# Designing a minibinder against RsmD

How does a binder grip a surface built largely from small side chains and loop backbone? This site on RsmD, a 16S rRNA guanine methyltransferase from Actinomycetota, is rich in alanine and has no aromatic rings, with a proline, two glycines and a few charges among its other residues.

Target sequence: MRVIAGTARGRRLAAPPGRDTRPTSDRVREALFSSIAAAVPGAAVCDLFAGSGALGIEALSRGAARATFVERDAGAVAAIRQNLRRTEVDDAGQVVHAEAAGFCRHPVGGPFDLLLCDPPYAVDSMVVGRLFEALRQAGGLAAGALVVVERDRRGPDPAADLPSFLAEDRRRSYGDTMLIYLHADEAMTT

Starting binder, 65 residues: PDPFEEIRDAYLAWLARMAREGASEELLARTLEAVEDAVHALRKYGPRGPETKRRRREFEELIRQ

Co-folded model of the target and the binder:
Amino acid sequence: MRVIAGTARGRRLAAPPGRDTRPTSDRVREALFSSIAAAVPGAAVCDLFAGSGALGIEALSRGAARATFVERDAGAVAAIRQNLRRTEVDDAGQVVHAEAAGFCRHPVGGPFDLLLCDPPYAVDSMVVGRLFEALRQAGGLAAGALVVVERDRRGPDPAADLPSFLAEDRRRSYGDTMLIYLHADEAMTT
Amino acid sequence: PDPFEEIRDAYLAWLARMAREGASEELLARTLEAVEDAVHALRKYGPRGPETKRRRREFEELIRQ
């Protein structure tokens, strides 16, 4: 796995320890960042289920101002820190060793312009929806924030479980992976 | 004022204008590269660094039409 584009292009990323982490393929990550290219420069980014940090690091390589990496697993936290050093973007990365729920209630590093969310399939979409609502209520999302959710294409459609302040822009499938692109419309939800 | 937000706001405003008026793929790609370079310079050298000033000027010239 490696950084696809930007200042860290071609730099290798260490894989996280395997059990709870399914790394986004290079194909899916390329498609994701091609789709959101306009949203990345200057953004405050949150990689909410960070794993190896590949999503947040790609954003930093492509011109994000900063990224916050949320990860509960100590081995994955170590991998994120190693990968930030390998890619020389560690000055713009903040690693938060925490459960996503705790982070969303008391976020640091925000408000975020871009939220990247690749939860383990075991995390129910209703739980993901509650995380987004908590983050919004804590002031963690900037006006018009873009949210990208990765889920198993074969699983239940997450749309009914996502909060009404998020409007779906589009979705795309790549093999068994579904990417859902949404934006925060705070005028509709406040 | 946050200089990252200034750069980002200028870029997003320009993109909104280009969506209304049209822009070539080449101009969109050049401007994306310019904003990336400006942000990277700002991160590395701070707001007063010569490289940051040069990259911001180059970006601003592209979005000024």

Each round makes one edit to the parent, the best design so far. All structures and binding changes here are computed predictions, and none comes from the lab.

## 1. E36V

Does E36V damage the interface? Yes, predicted binding suffers greatly, and the parent stays. The binder's Glu36, on helix 2, rests against target Arg62, but with valine the binder cannot be placed reliably. In this parent, the long acidic side chain may help hold the helix near that arginine.

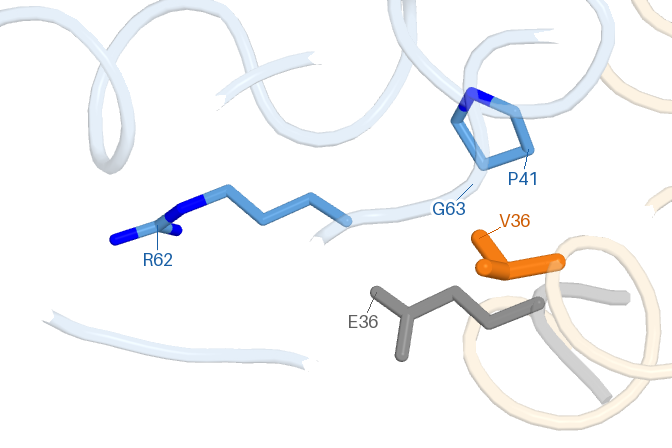
E36V laid onto the parent's pose, with the old side chain gray, the new one orange and target Pro41, Arg62 and Gly63 blue. In every panel, a dashed line is a polar contact in that particular model; some don't hold up in repeat predictions, and the text doesn't count them.

## 2. L32M

Is binding preserved with L32M? No, it is predicted to fall sharply, so the edit is dropped. Leu32, on the binder's helix 2, lies against target Pro41, and methionine leaves the docking uncertain. Its flexible chain may brace the ring less well, though one contact hardly explains so large a loss.

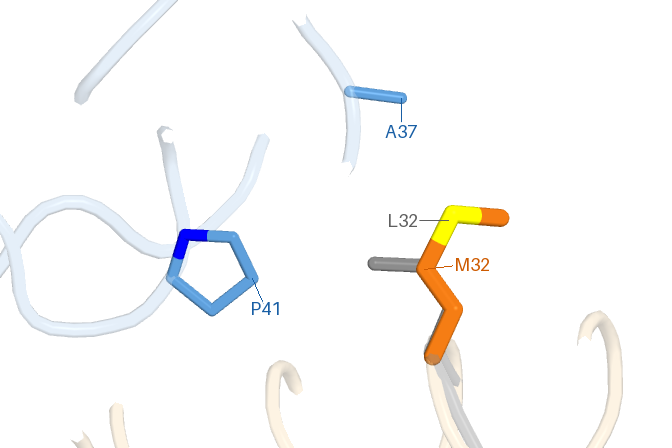
L32M overlaid on the parent's pose, beside target Ala37 and Pro41.

## 3. R8V

Would you keep R8V or drop it? Drop it, as modelled binding is far weaker. From helix 1, the binder's Arg8 hydrogen bonds to the backbone of target Ala39 and Pro41, lies along Gly42 and Ala43, and forms a salt bridge with Asp113. Valine lacks the reach, charge and donor groups for this, which probably explains why no dependable complex emerges.

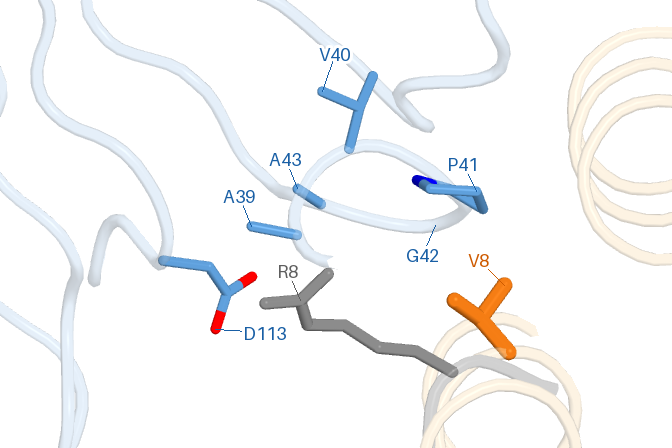
R8V on the parent's pose, with target Ala39 through Ala43 and Asp113.

## 4. L32H

Can you tell me if L32H compromises binding? It doesn't; it strengthens predicted binding, and the variant becomes the parent. Where the binder's Leu32 meets only target Pro41, His32 also reaches Ala37. A flat ring with polar nitrogens plausibly suits this mixture of small nonpolar groups and exposed backbone.

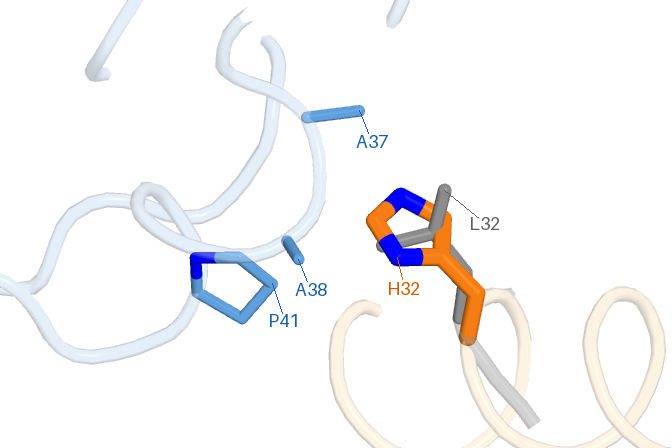
L32H beside target Ala37, Ala38 and Pro41.

## 5. F4I

Would F4I harm the interface? Yes, binding likely suffers badly, and the parent is retained. Phe4, at the start of the binder's helix 1, covers target Ala65, while the isoleucine variant has no convincing bound arrangement. So small a target side chain may need a broad ring to bury it.

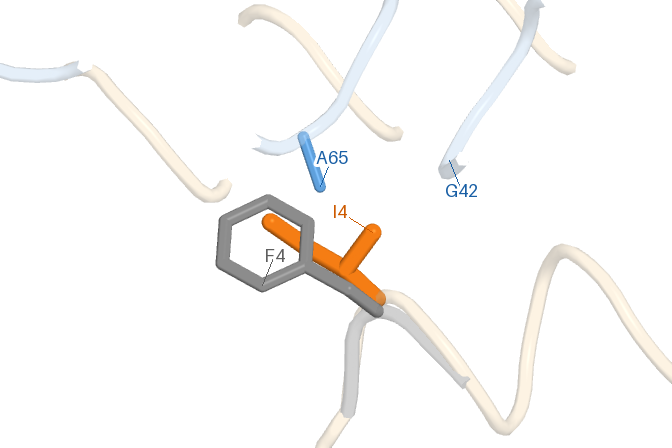
F4I superimposed on the parent's pose, near target Gly42 and Ala65.

## 6. F4V

Does binding survive F4V? It is greatly reduced in the prediction, so the binder keeps Phe4. Once more the ring over target Ala65 is removed and the binder's placement becomes uncertain. Valine and isoleucine are both nonpolar, which suggests that size and shape matter here beyond hydrophobicity.

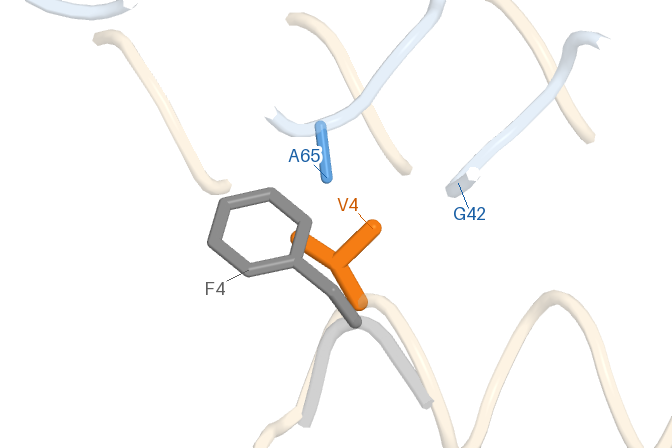
F4V on the parent's pose, near target Gly42 and Ala65.

## 7. R43Q

Should R43Q be kept or dropped? Dropped, because computed binding is much poorer. Arg43, on the binder's helix 2, hydrogen bonds to the backbone of target Leu60 and Ala64 and touches Ala65 and Ala92. The glutamine variant finds no reliable fit. Shorter and neutral, glutamine probably cannot bridge both backbone sites as arginine does.

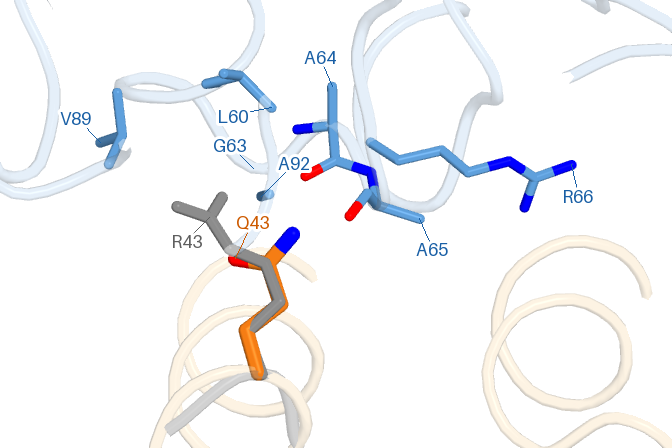
R43Q laid onto the parent's pose, with target residues including Leu60, Ala64, Ala65 and Ala92.

## 8. E36V

Does E36V compromise binding now that the parent carries His32? No, it greatly strengthens predicted binding and is carried forward. The binder's Glu36 touches only target Arg62, whereas Val36 meets Pro41 too. Binder Arg43 also gains packing against target Leu60, while binder Val39 loses target Gly63.

Only position 32 distinguishes this variant from that of round 1. Perhaps histidine steadies the docking enough for valine to exploit the nonpolar surfaces of the proline ring and arginine stem.

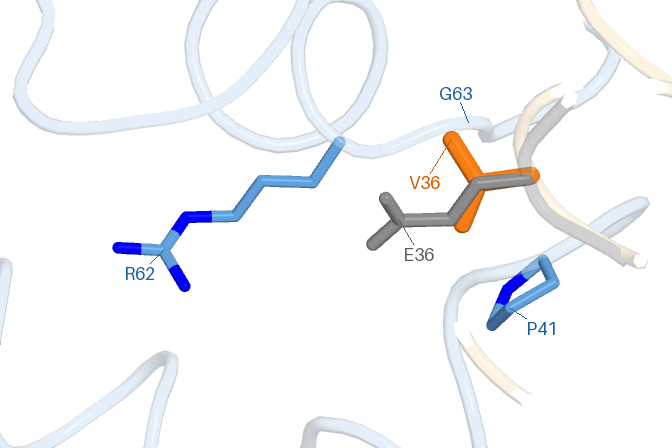
E36V among target Pro41, Arg62 and Gly63.

## 9. E5R

Is the interface damaged by E5R? No, binding likely benefits, and this variant is the new parent. Glu5, on the binder's helix 1, has no lasting target contact, but Arg5 forms a salt bridge with target Asp113. Binder Leu15 also gains contact with target Ala38. Swapping a negative charge for a positive one near the aspartate is the likeliest reason for the gain.

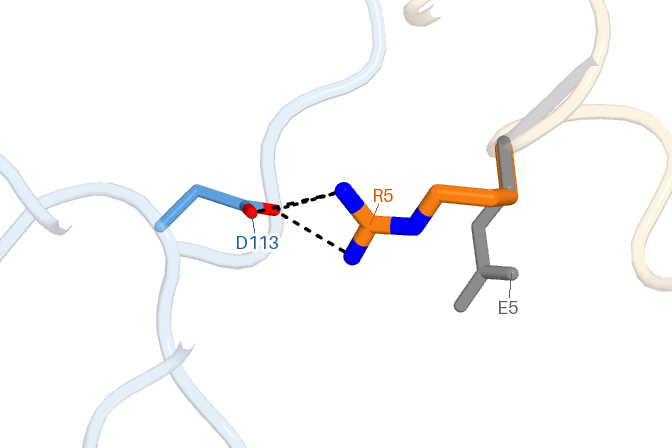
E5R next to target Asp113.

## 10. Y11F

Is binding maintained in the Y11F variant? Yes, it is predicted to be essentially unchanged, so the parent stands. On the binder's helix 1, either ring sits against target Ala38 and Pro41, and in the variant binder His32 picks up contact with target Pro41. The tyrosine hydroxyl appears dispensable.

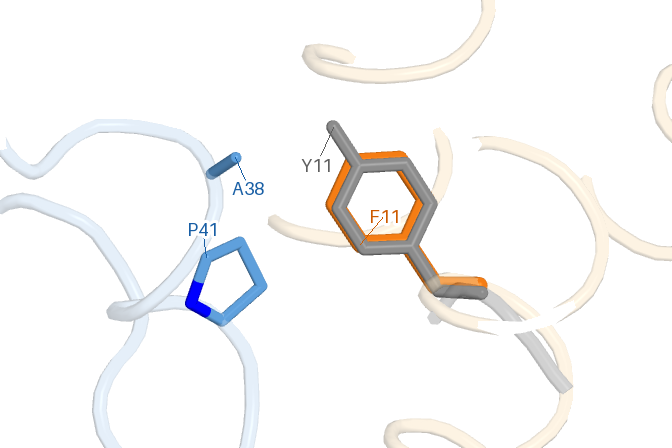
Y11F beside target Ala38 and Pro41.

## 11. L15V

Would you keep or drop L15V? Either would do, since modelled binding hardly shifts, and the parent stays. Leu15, on the binder's helix 1, leans on target Ala38, which the shorter valine only grazes. That contact seems to contribute little.

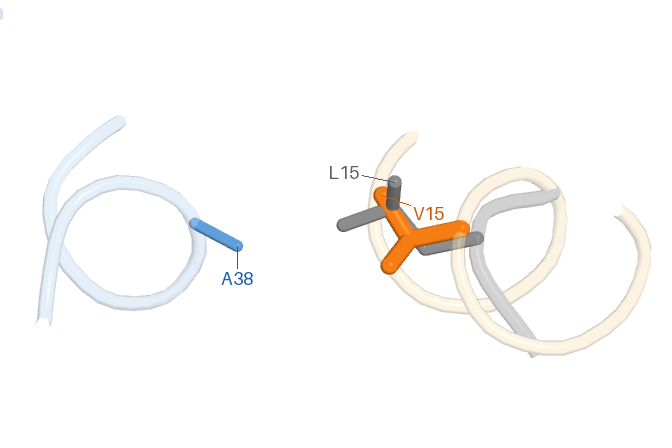
L15V next to target Ala38.

## 12. R5P

Can you say whether R5P compromises binding? Yes, predicted binding weakens, so the binder keeps Arg5. Proline gives up the salt bridge to target Asp113 and makes no steady contact of its own. Binder Tyr11 also loses target Pro41, and binder Leu15 loses target Ala38. Beyond removing the charge, proline may alter how helix 1 sits.

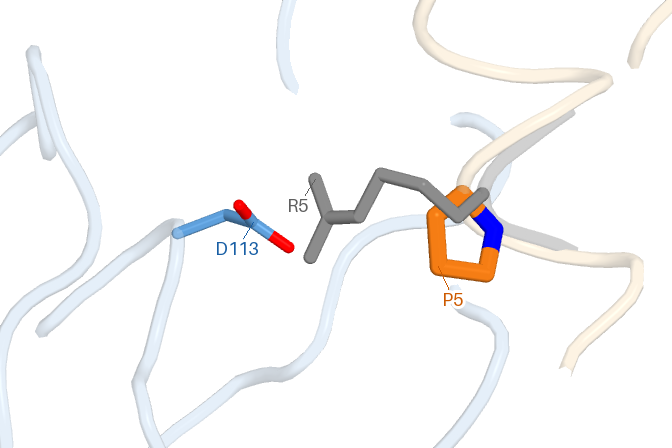
R5P next to target Asp113.

## 13. V39I

Does V39I hurt the interface? No, binding likely holds at about the same level, leaving the parent in place. Val39, on the binder's helix 2, touches target Gly42, and isoleucine adds Gly63. There is apparently room for another carbon, but little reward for it.

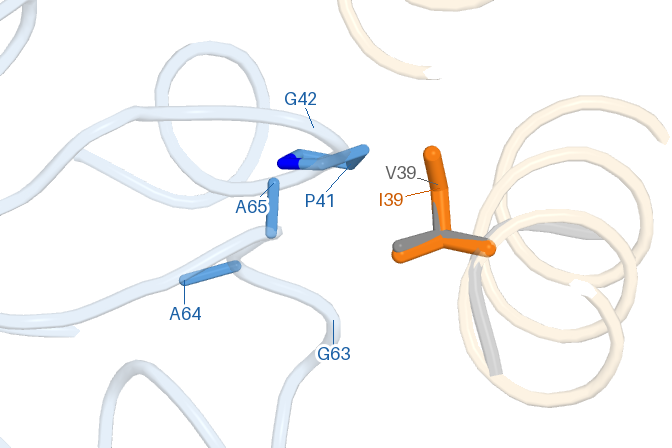
V39I with target Pro41, Gly42 and Gly63 through Ala65.

## 14. V36E

Is binding preserved with V36E? No, it is expected to weaken, and the binder keeps Val36. Glutamate retains target Arg62 but loses Pro41, while binder Val39 regains target Gly63. This mirrors round 8 and suggests that, with His32 present, nonpolar contact with the proline is worth more than an acid beside the arginine.

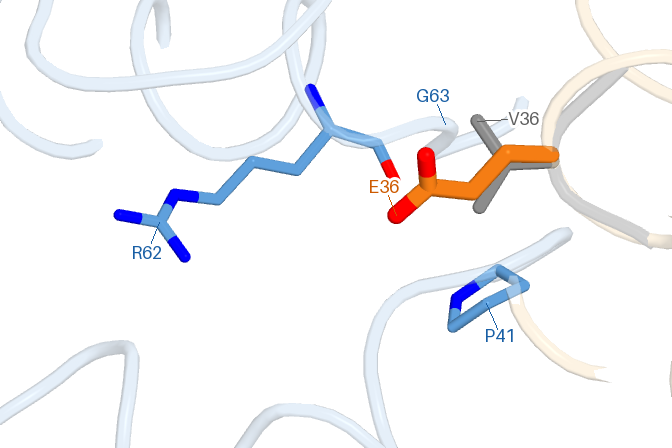
V36E among target Pro41, Arg62 and Gly63.

## 15. R8I

Is R8I one to keep or to drop? Drop it, as predicted binding falls steeply. Isoleucine cannot reproduce binder Arg8's hydrogen bonds to target Ala39 and Pro41 or its salt bridge to Asp113, and no trustworthy docking results. Binder Arg5 evidently cannot compensate, perhaps because it supplies a charge pair without the backbone bonds.

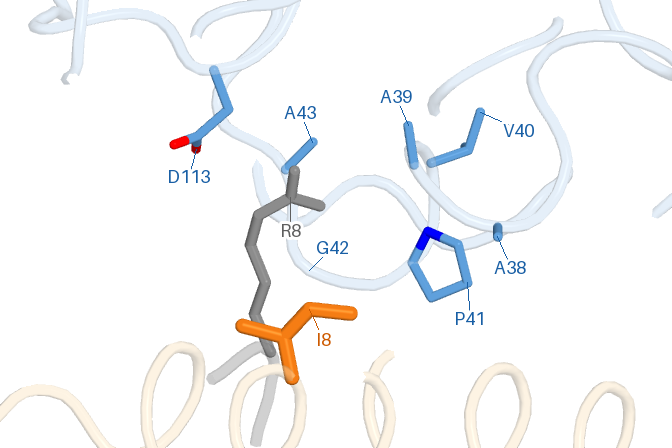
R8I overlaid on the parent's pose, with target Ala38 through Ala43 and Asp113.

## What does this target want from a binder?

The best design carries L32H, E36V and E5R. Its interface is modelled with confidence, and it is predicted to bind far better than the start.

Final sequence: PDPFREIRDAYLAWLARMAREGASEELLARTHEAVVDAVHALRKYGPRGPETKRRRREFEELIRQ

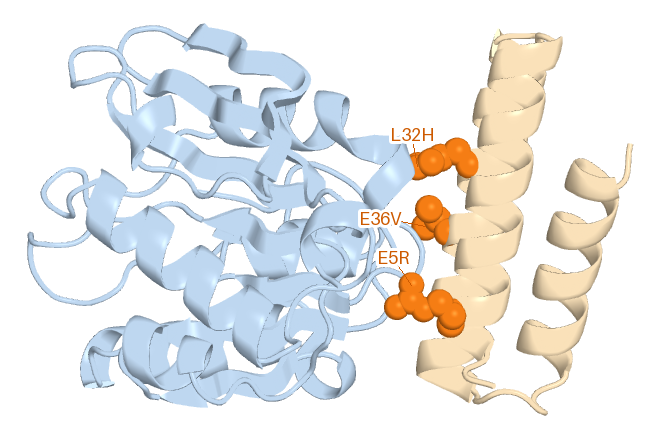
The final complex, with the target pale blue, the binder pale orange and the side chains changed from the start as orange spheres.

The predictions favor long, positive side chains that bond to the target's exposed backbone. Binder Arg8 does this at target Ala39 and Pro41, and binder Arg43 at target Leu60 and Ala64. Another arginine at binder position 5 joins Arg8 in pairing with target Asp113.

They also favor well-fitted cover for the target's small nonpolar groups. Binder Phe4 lies over target Ala65, and binder Val36 meets target Pro41 and Arg62. That valine helps only in the company of binder His32, which in the final model hydrogen bonds to the backbone of target Ala37. An edit rejected in one parent can therefore deserve another try once a neighbor changes.

Binder positions 11, 15 and 39 tolerate the conservative nonpolar swaps tried. Binder Asp2 pairs with target Arg66, binder Val35 touches target Pro41, and binder His40 bonds to the backbone of target Ser61, but no round tests their importance.

The predictions argue against branched aliphatic residues at binder positions 4 and 8, glutamine at 43, methionine at 32, proline at 5, and a return to glutamate at 36 once His32 is in place.